Target, cyclic nucleotide-binding domain-containing protein: MDLLEIFSDSEDLVDFPAGSVIITEGQEGDLMYVVMDGEAVISLKEKELATAGPGEIIGEMALINSEIRSATVTARTDCTLAQIDQKSFESLLRYVPDFSMHVMNVLANRLQTAYDLIE

Starting nanobody binder, numbered sequentially like the target: EVQLVESGGGLVQPGGSLRLSCAASGFIGEYDVDSWVRQAPGKGLEWVAVIVWRSGVIDYVDSVKGRFTISRDNAKKSLYLQMNSLRAEDTAVYYCARGSLQDFIAGNIDKAVRGQGTLVTVSS

Structure prediction before any mutation:
């Protein structure tokens, strides 16, 4: 499953310069993103939890079970992101069965990182 | 270069059946879709049926579910639409189309490559 290929011709691209905030924890959100180029950092309370590079997703939690952003995402480099709203998310689940496994793997890896932070 | 040629249209009475064929040549990516779209007189394009190449997932517009069946033959590079229990409302020019999954999800039907079309007329 290759999100870069799926979104290679997307008209819903946005750019974030290095250092800018893409997602702020605690705010409402209704979009997720695919990193098409660049690197973003996922953090909570100023603690780095994960990074996301090309082909990886950010902001998916707002579409799964809450409209509230669970983490802050910041562009480490200049980033180009594809935007995915709720309708497109549901369509990906329907038409790209591997997308569900991809989302579950992302969540599992981020959960494992959170476990590793517990002493 | 993608080229698509539809055939099998014609005049049929309500309740009748037709099978449309599409000879498809050229590139198809794993996340491309093949579909049937139609244009009724004085109306815009409407997707009818879709198959996603990699996953094989098939879907239909509600008005044709249970009556139409999309299929493909990968060896012959052909796409088919079996249309049963035809109604006057099914009268349209039918096109086979090839485009990206992203465009299909976004509803951008007119960005797909399509052939010249084949006319289906359902009339008493």
């Amino acid at each position: 499953m290759d999100l870069l290929e799926i979104f290679s011709d997307s008209e819903d691209l946005v750019d974030f310069p290095a250092g800018s905030v893409i997602i702020t924890e605690g705010q409402e959100g209704d979009l997720m993103y695919v990193v098409m180029d660049g690197e973003a950092v996922i953090s909570l309370k100023e603690k780095e939890l994960a990074t996301a590079g090309p082909g990886e997703i950010i902001g998916e939690m707002a579409l799964i079970n809450s409209e509230i952003r669970s983490a802050t995402v910041t562009a480490r480099t200049d980033c180009t992101l594809a935007q995915i709203d709720q309708k497109s998310f549901e369509s990906l689940l329907r038409y790209v069965p591997d997308f569900s496994m991809h989302v579950m793997n992302v969540l599992a890896n981020r959960l494992q990182t959170a476990y590793d932070l517990i002493e | 270069e993608v080229q698509l040629v539809e055939s099998g249209g014609g005049l049929v009475q309500p309740g009748g059946s037709l099978r449309l064929s599409c000879a498809a040549s050229g590139f198809i990516g794993e996340y491309d879709v093949d579909s049937w779209v139609r244009q009724a007189p004085g109306k815009g394009l409407e997707w009818v049926a879709v198959i996603v190449w990699r996953s094989g997932v098939i879907d239909y517009v509600d008005s044709v579910k249970g009556r139409f069946t999309i299929s493909r033959d990968n060896a012959k590079k052909s796409l088919y639409l079996q249309m049963n229990s035809l109604r006057a409302e099914d009268t349209a020019v039918y096109y086979c189309a090839r485009g990206s999954l992203q465009d299909f999800i976004a509803g951008n039907i007119d960005k797909a490559v399509r052939g010249q079309g084949t006319l289906v007329t359902v009339s008493s």

All structures and binding effects here are computed rather than measured, and may be mistaken.

## Y31R and R54E

Do Y31R and R54E together raise, lower or preserve binding? They are predicted to preserve it. In the binder's CDR1 loop, Tyr31 hydrogen-bonds to the backbone of target Asp2 and rests against Asp2, Glu5 and Ile6. In CDR2, Arg54 forms a salt bridge with target Asp98. Neither replacement holds a steady contact, which suggests that these interactions are dispensable here. With nothing gained, the starting design stays.

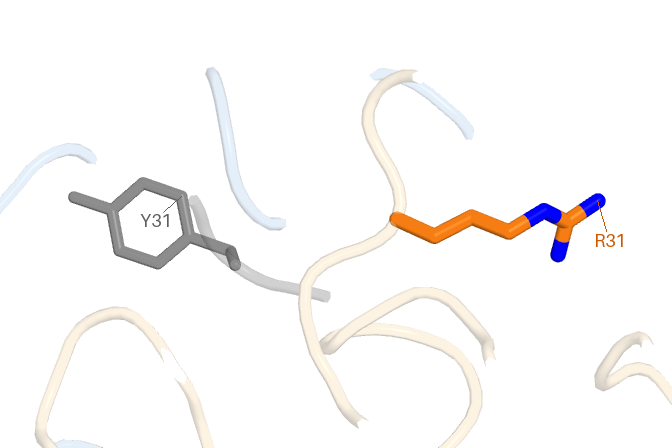
Y31R with the old binder laid onto the new pose, the old side chain gray and the new one orange; target residues, blue elsewhere, are too distant to draw. Here and below, any dashes link polar atoms that lie close in one sampled model; the text counts only contacts that most of the models share.

## K111R

Suppose you might order the K111R mutant: does it bind better or worse than the starting design? Neither; predicted binding is about the same. At this CDR3 position, lysine and arginine both form a salt bridge with target Glu11, so either positive side chain seems to serve. The change is not kept.

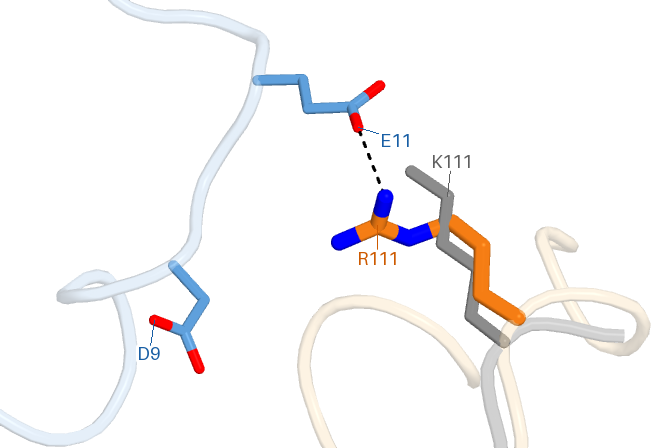
K111R beside target Asp9 and Glu11.

## V57M, D59W and I105Q

What happens to binding with V57M, D59W and I105Q? It is predicted to be severely impaired. In the binder's CDR2, Val57 lies against target Tyr95 and Pro97, while Asp59 forms a salt bridge with target Arg94 and both touches and hydrogen-bonds to Tyr95. In CDR3, Ile105 covers the target's helical Ser88, Ser91 and Leu92. The mutant cannot be placed reliably on the target, and the loss cannot be pinned on one change.

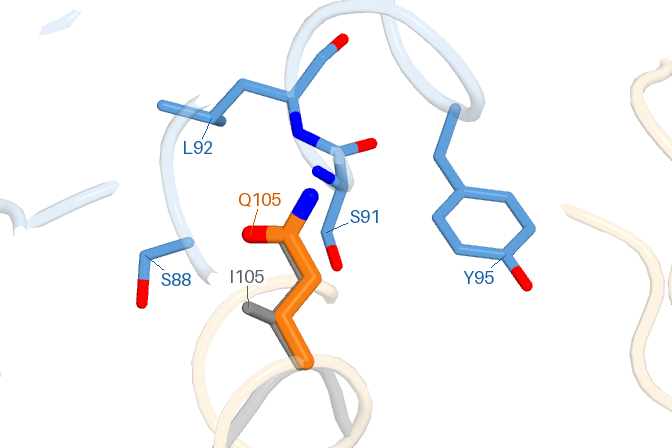
I105Q laid onto the earlier design's pose, with target Ser88, Ser91, Leu92 and Tyr95.

## V57Q

How should V57Q rank against the best design so far? Below it in predicted binding. Binder Gln57 meets the same target residues as valine, Tyr95 and Pro97, so no lost contact explains the drop. A polar amide may simply suit these two rings less well than a hydrophobic side chain does.

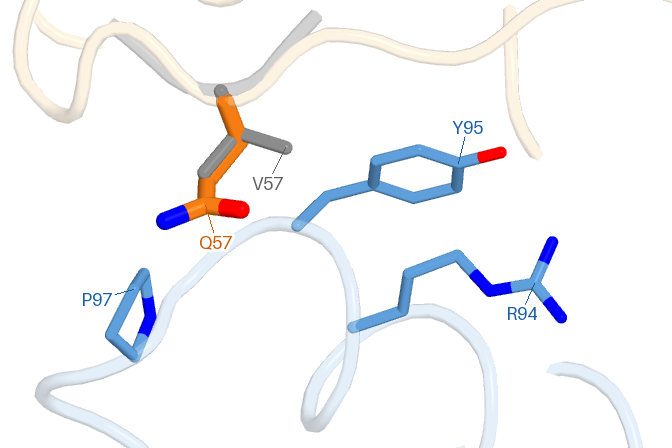
V57Q beside target Arg94, Tyr95 and Pro97.

## D59Y

Does D59Y alone raise, lower or preserve binding? It lowers predicted binding sharply, leaving no dependable model of the complex. Tyrosine lacks the charge that pairs binder Asp59 with target Arg94, and it puts a large ring where a small carboxylate hydrogen-bonds to target Tyr95. Lost charge, added bulk or both could be responsible.

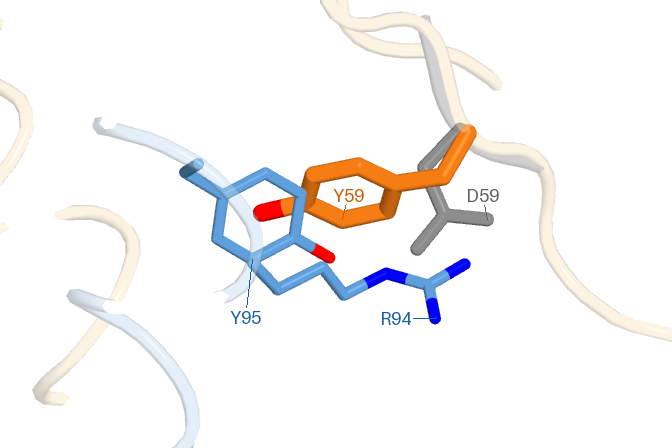
D59Y laid onto the earlier design's pose, with target Arg94 and Tyr95.

## G29Y, D59Y and F104R

Would a mutant with G29Y, D59Y and F104R bind better or worse? Far worse, by prediction, and its placement is uncertain. Binder Gly29 in CDR1 has no steady contact to lose, whereas Phe104 in CDR3 leans on target Tyr95. Since D59Y is very damaging alone, we learn only that the other two changes fail to rescue it.

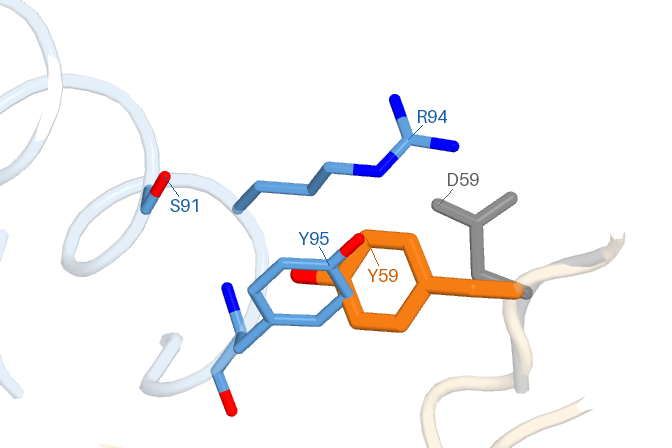
D59Y laid onto the earlier design's pose, near target Ser91, Arg94 and Tyr95.

## E30R, Y31F and D59K

How would you characterise binding after E30R, Y31F and D59K? Greatly impaired, in the prediction. Binder Glu30 only grazes target Glu5, and Y31F keeps the ring that lies by target Asp2, Glu5 and Ile6 but removes its hydroxyl. D59K turns the partner of target Arg94 into a like charge. That is a plausible cause, though it is not isolated and the mutant has no reliable pose.

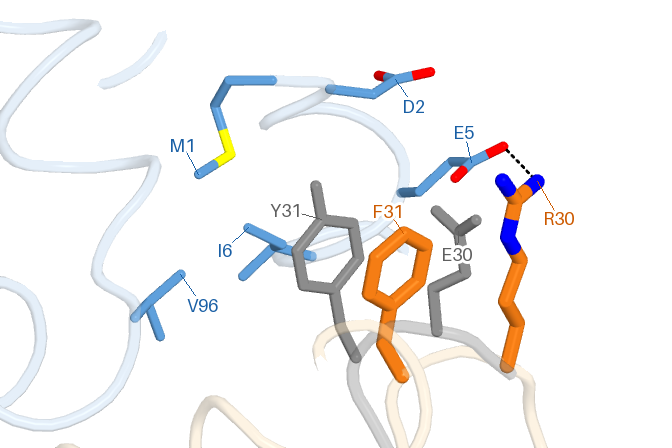
Y31F and E30R with target Met1, Asp2, Glu5, Ile6 and Val96.

## Y31R, F104R and K111E

Where does a mutant with Y31R, F104R and K111E rank? Below the best design so far in predicted binding. The binder gives up aromatic rings facing target Ile6 and Tyr95, and reverses the charge that pairs with target Glu11. Any of these might contribute, but the modelled complex is too uncertain to show what the new side chains do.

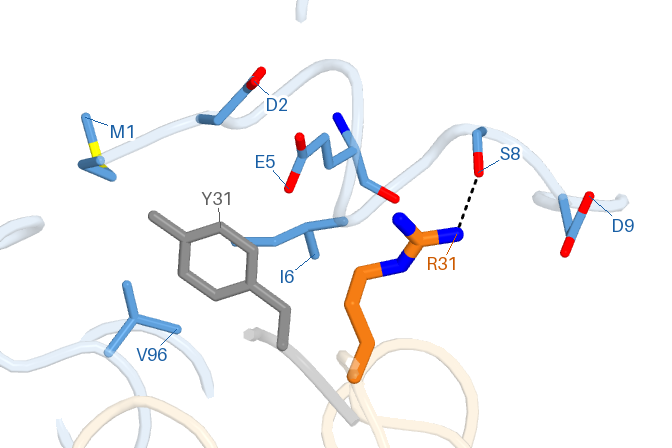
Y31R with nearby target residues, including Asp2, Glu5, Ile6 and Asp9.

## E30G and K111F

Do E30G and K111F strengthen, weaken or preserve binding? They are predicted to weaken it. Binder Gly30 loses a marginal contact with target Glu5, and Phe111 finds nothing steady to replace the salt bridge to target Glu11. The missing bridge is the likelier cause, although glycine could also loosen CDR1.

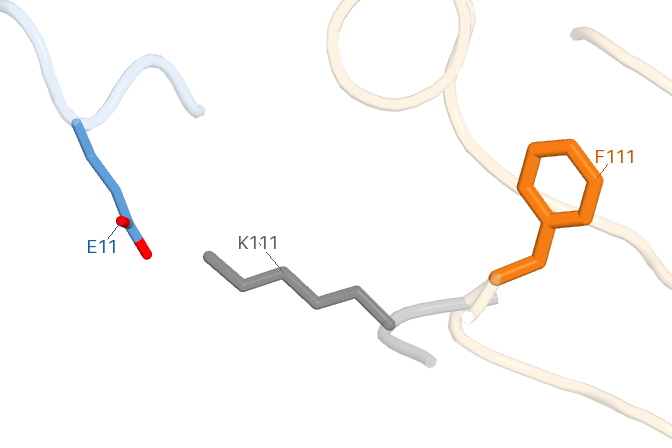
K111F beside target Glu11.

## E30N, D59I and L101D

If you ordered the E30N, D59I and L101D mutant, should you expect better or worse binding? Much worse is the prediction, with no trustworthy pose. Binder Glu30 only brushes target Glu5, as CDR3's Leu101 does target Tyr95 and Val96. Isoleucine cannot reproduce the polar bonds of binder Asp59, and Asp101 may bring a charge to a hydrophobic patch. The starting design remains the best so far.

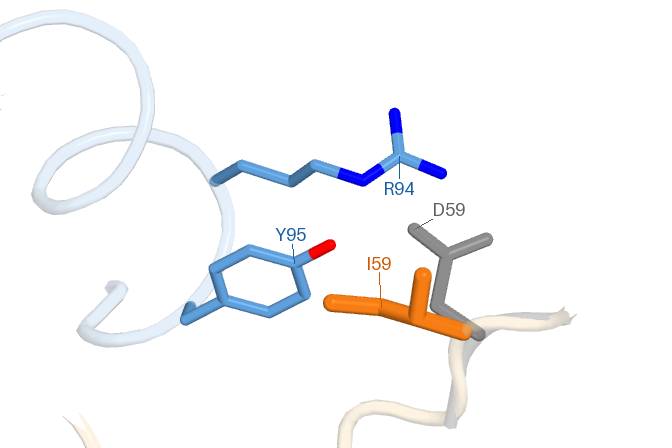
D59I laid onto the earlier design's pose, with target Arg94 and Tyr95.

## R54V and Q102A

What is the binding outcome of R54V and Q102A? Greatly improved predicted binding, and both changes are carried forward. Binder Val54 gives up the salt bridge to target Asp98 and makes no steady contact in this model. In CDR3, Gln102 touches target Phe7 and Ser10, while Ala102 keeps only Phe7. These contacts do not explain the gain. Smaller nonpolar side chains may let the loops settle more easily, but neither change can be credited alone.

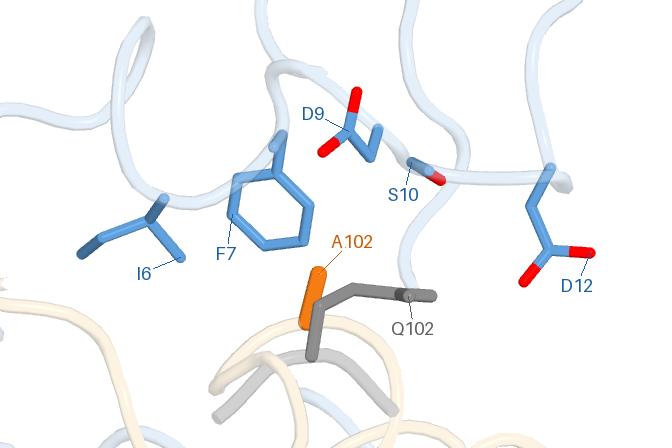
Q102A with target Ile6, Phe7, Asp9, Ser10 and Asp12.

## Y31N, V50F and S55R

How does a mutant with Y31N, V50F and S55R rank against this new best design? Far below it in predicted binding. Binder Asn31 loses the hydrogen bond to target Asp2 and scarcely reaches Glu5 and Ile6. In CDR2, Phe50 presses on target Tyr95, which Val50 only skims, but binder Val52 loses its own contact with that ring. Binder Arg55 touches target Pro97 and gives up serine's hydrogen bond to the Tyr95 backbone. The larger side chains may disturb the fit around this target residue.

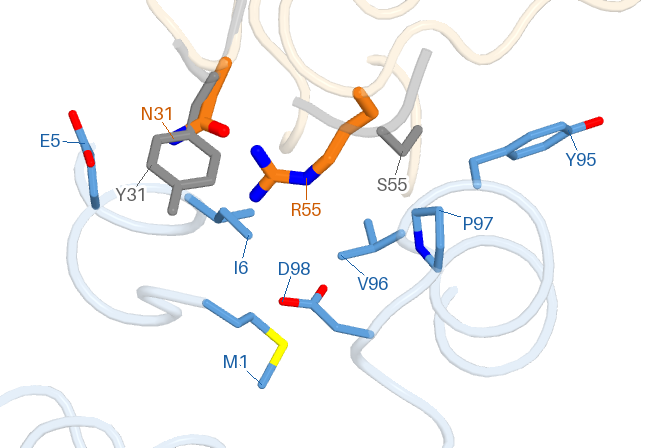
Y31N and S55R with target residues including Glu5, Ile6, Tyr95 and Pro97.

## S55I

Does S55I raise, lower or preserve binding? It lowers predicted binding. Binder Ile55 rests on target Val96 and Pro97, but the hydrogen bond to the backbone of target Tyr95 is gone. Elsewhere, binder Tyr31 loses its bond to target Asp2 and binder Leu101 leaves target Val96, while binder Ile105 gains a backbone hydrogen bond to target Ser88. A small hydroxyl side chain at position 55 appears more useful than extra hydrophobic surface.

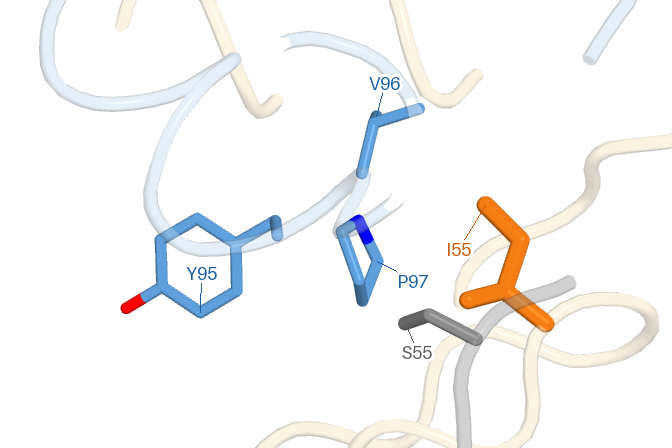
S55I beside target Tyr95, Val96 and Pro97.

## V57I

Would V57I bind better or worse than the best design so far? Better; predicted binding improves, and the change is kept. Binder Ile57 meets target Tyr95 and Pro97 just as valine does, and its extra carbon probably fills the space more fully. Together with the drop for glutamine, this points to a preference for a branched hydrophobic side chain.

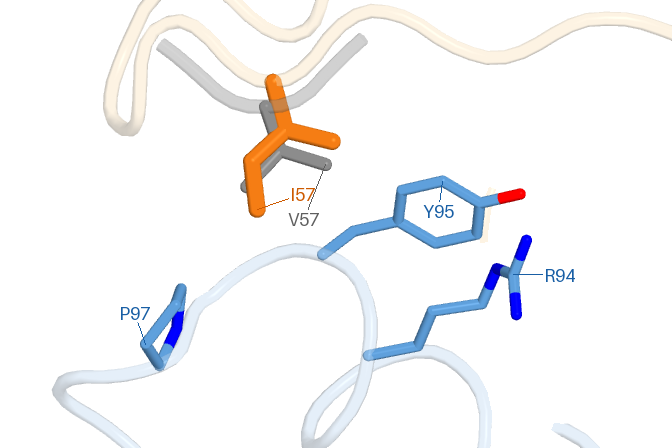
V57I beside target Arg94, Tyr95 and Pro97.

## G99A, N108R and K111R

What do G99A, N108R and K111R, all in CDR3, do to binding? They are predicted to improve it, and all three are carried forward. Where binder Asn108 has no steady contact, Arg108 lies along target Glu11 and forms a salt bridge with Asp12. Binder Arg111 keeps the bridge to target Glu11, and position 99 has no stable contact before or after. The new charge pair on this acidic loop is the most likely reason, though it is not tested alone.

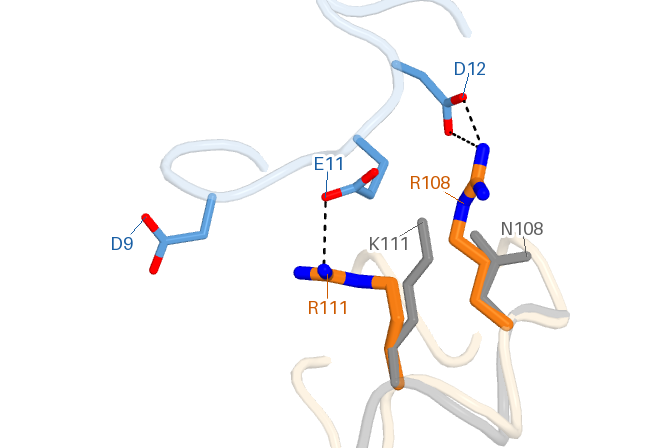
K111R and N108R with target Asp9, Glu11 and Asp12.

## V54S and A102G

Where should the V54S and A102G mutant rank? Below the best design so far, as predicted. In that design, binder Val54 now touches target Val96, a contact serine loses. Binder Gly102 gives up alanine's contact with target Phe7 and only grazes Ile6. Binder Tyr31 also lets go of target Asp2 and Glu5. New contacts from binder Ser55, Ile105 and Arg108 to target Pro97, Tyr95 and Glu11, respectively, do not compensate. One or both positions seem to need some nonpolar bulk.

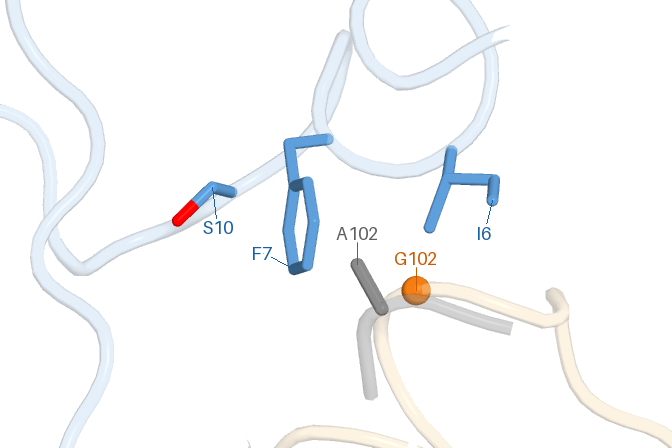
A102G with target Ile6, Phe7 and Ser10.

## W53L, R111K and A112T

Is binding raised, lowered or preserved by W53L, R111K and A112T? It is predicted to be preserved, and the changes are not kept. Binder positions 53 in CDR2 and 112 in CDR3 make no lasting target contact in either form. Binder Lys111 retains the salt bridge to target Glu11, again suggesting that lysine and arginine are interchangeable here.

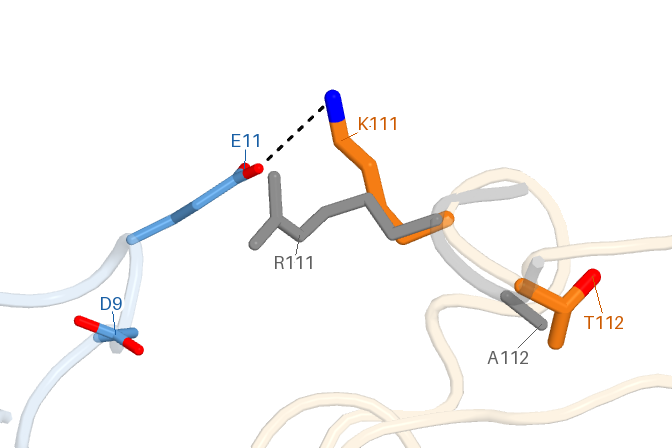
R111K and A112T with target Asp9 and Glu11.

## D59Y and R111N

Would a mutant with D59Y and R111N bind better or worse? Far worse; predicted binding drops steeply. Binder Tyr59 still touches target Tyr95 but loses both the hydrogen bond to it and the salt bridge to Arg94. Binder Asn111 holds target Glu11 by a hydrogen bond, while binder Arg108 takes up the salt bridge. Binder Leu101 and Ile105 also lose contact with target Val96 and Phe7, respectively. Given its effect alone, D59Y probably accounts for much of the loss.

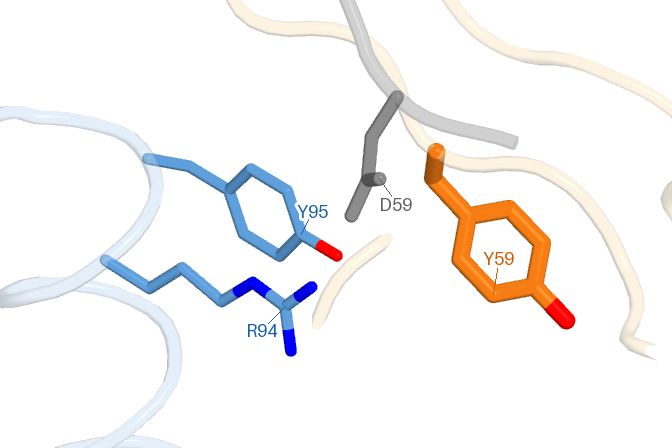
D59Y beside target Arg94 and Tyr95.

## The resulting design

The best design overall carries R54V, V57I, G99A, Q102A, N108R and K111R. It is predicted to bind far better than the start, with a confidently modelled interface.

Its sequence is: EVQLVESGGGLVQPGGSLRLSCAASGFIGEYDVDSWVRQAPGKGLEWVAVIVWVSGIIDYVDSVKGRFTISRDNAKKSLYLQMNSLRAEDTAVYYCARASLADFIAGRIDRAVRGQGTLVTVSS

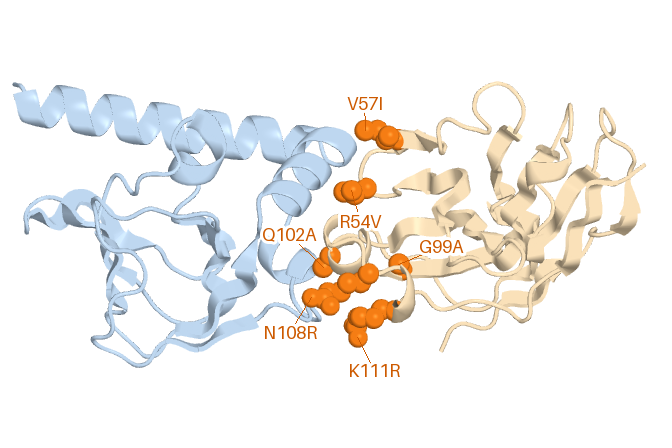
The whole final complex, with the target pale blue, the binder pale orange and the side chains that differ from the start as orange spheres.

The predictions favor a binder that surrounds target Tyr95. Binder Asp59 appears central, pairing with target Arg94 and hydrogen-bonding to Tyr95, and every mutant that replaces it fares far worse. Nearby, they favor a small hydrogen-bonding serine at binder position 55 and a hydrophobic isoleucine at 57. Binder Val52 and Phe104 also flank that tyrosine, and Ile105 lies against target Phe7, Ser91 and Leu92, though none of these three is tested alone.

Compact nonpolar residues are favored as a pair at binder positions 54 and 102, facing target Val96 and Phe7. The target's acidic Glu11 and Asp12 appear best matched by positive charge, with arginine at binder position 108 and either lysine or arginine at 111.

The predictions argue against replacing binder Asp59, putting bulk at 55 or a polar amide at 57, and trimming 54 and 102 together to serine and glycine. Less certainly, since it never happens alone, they also argue against removing the positive charge at 111.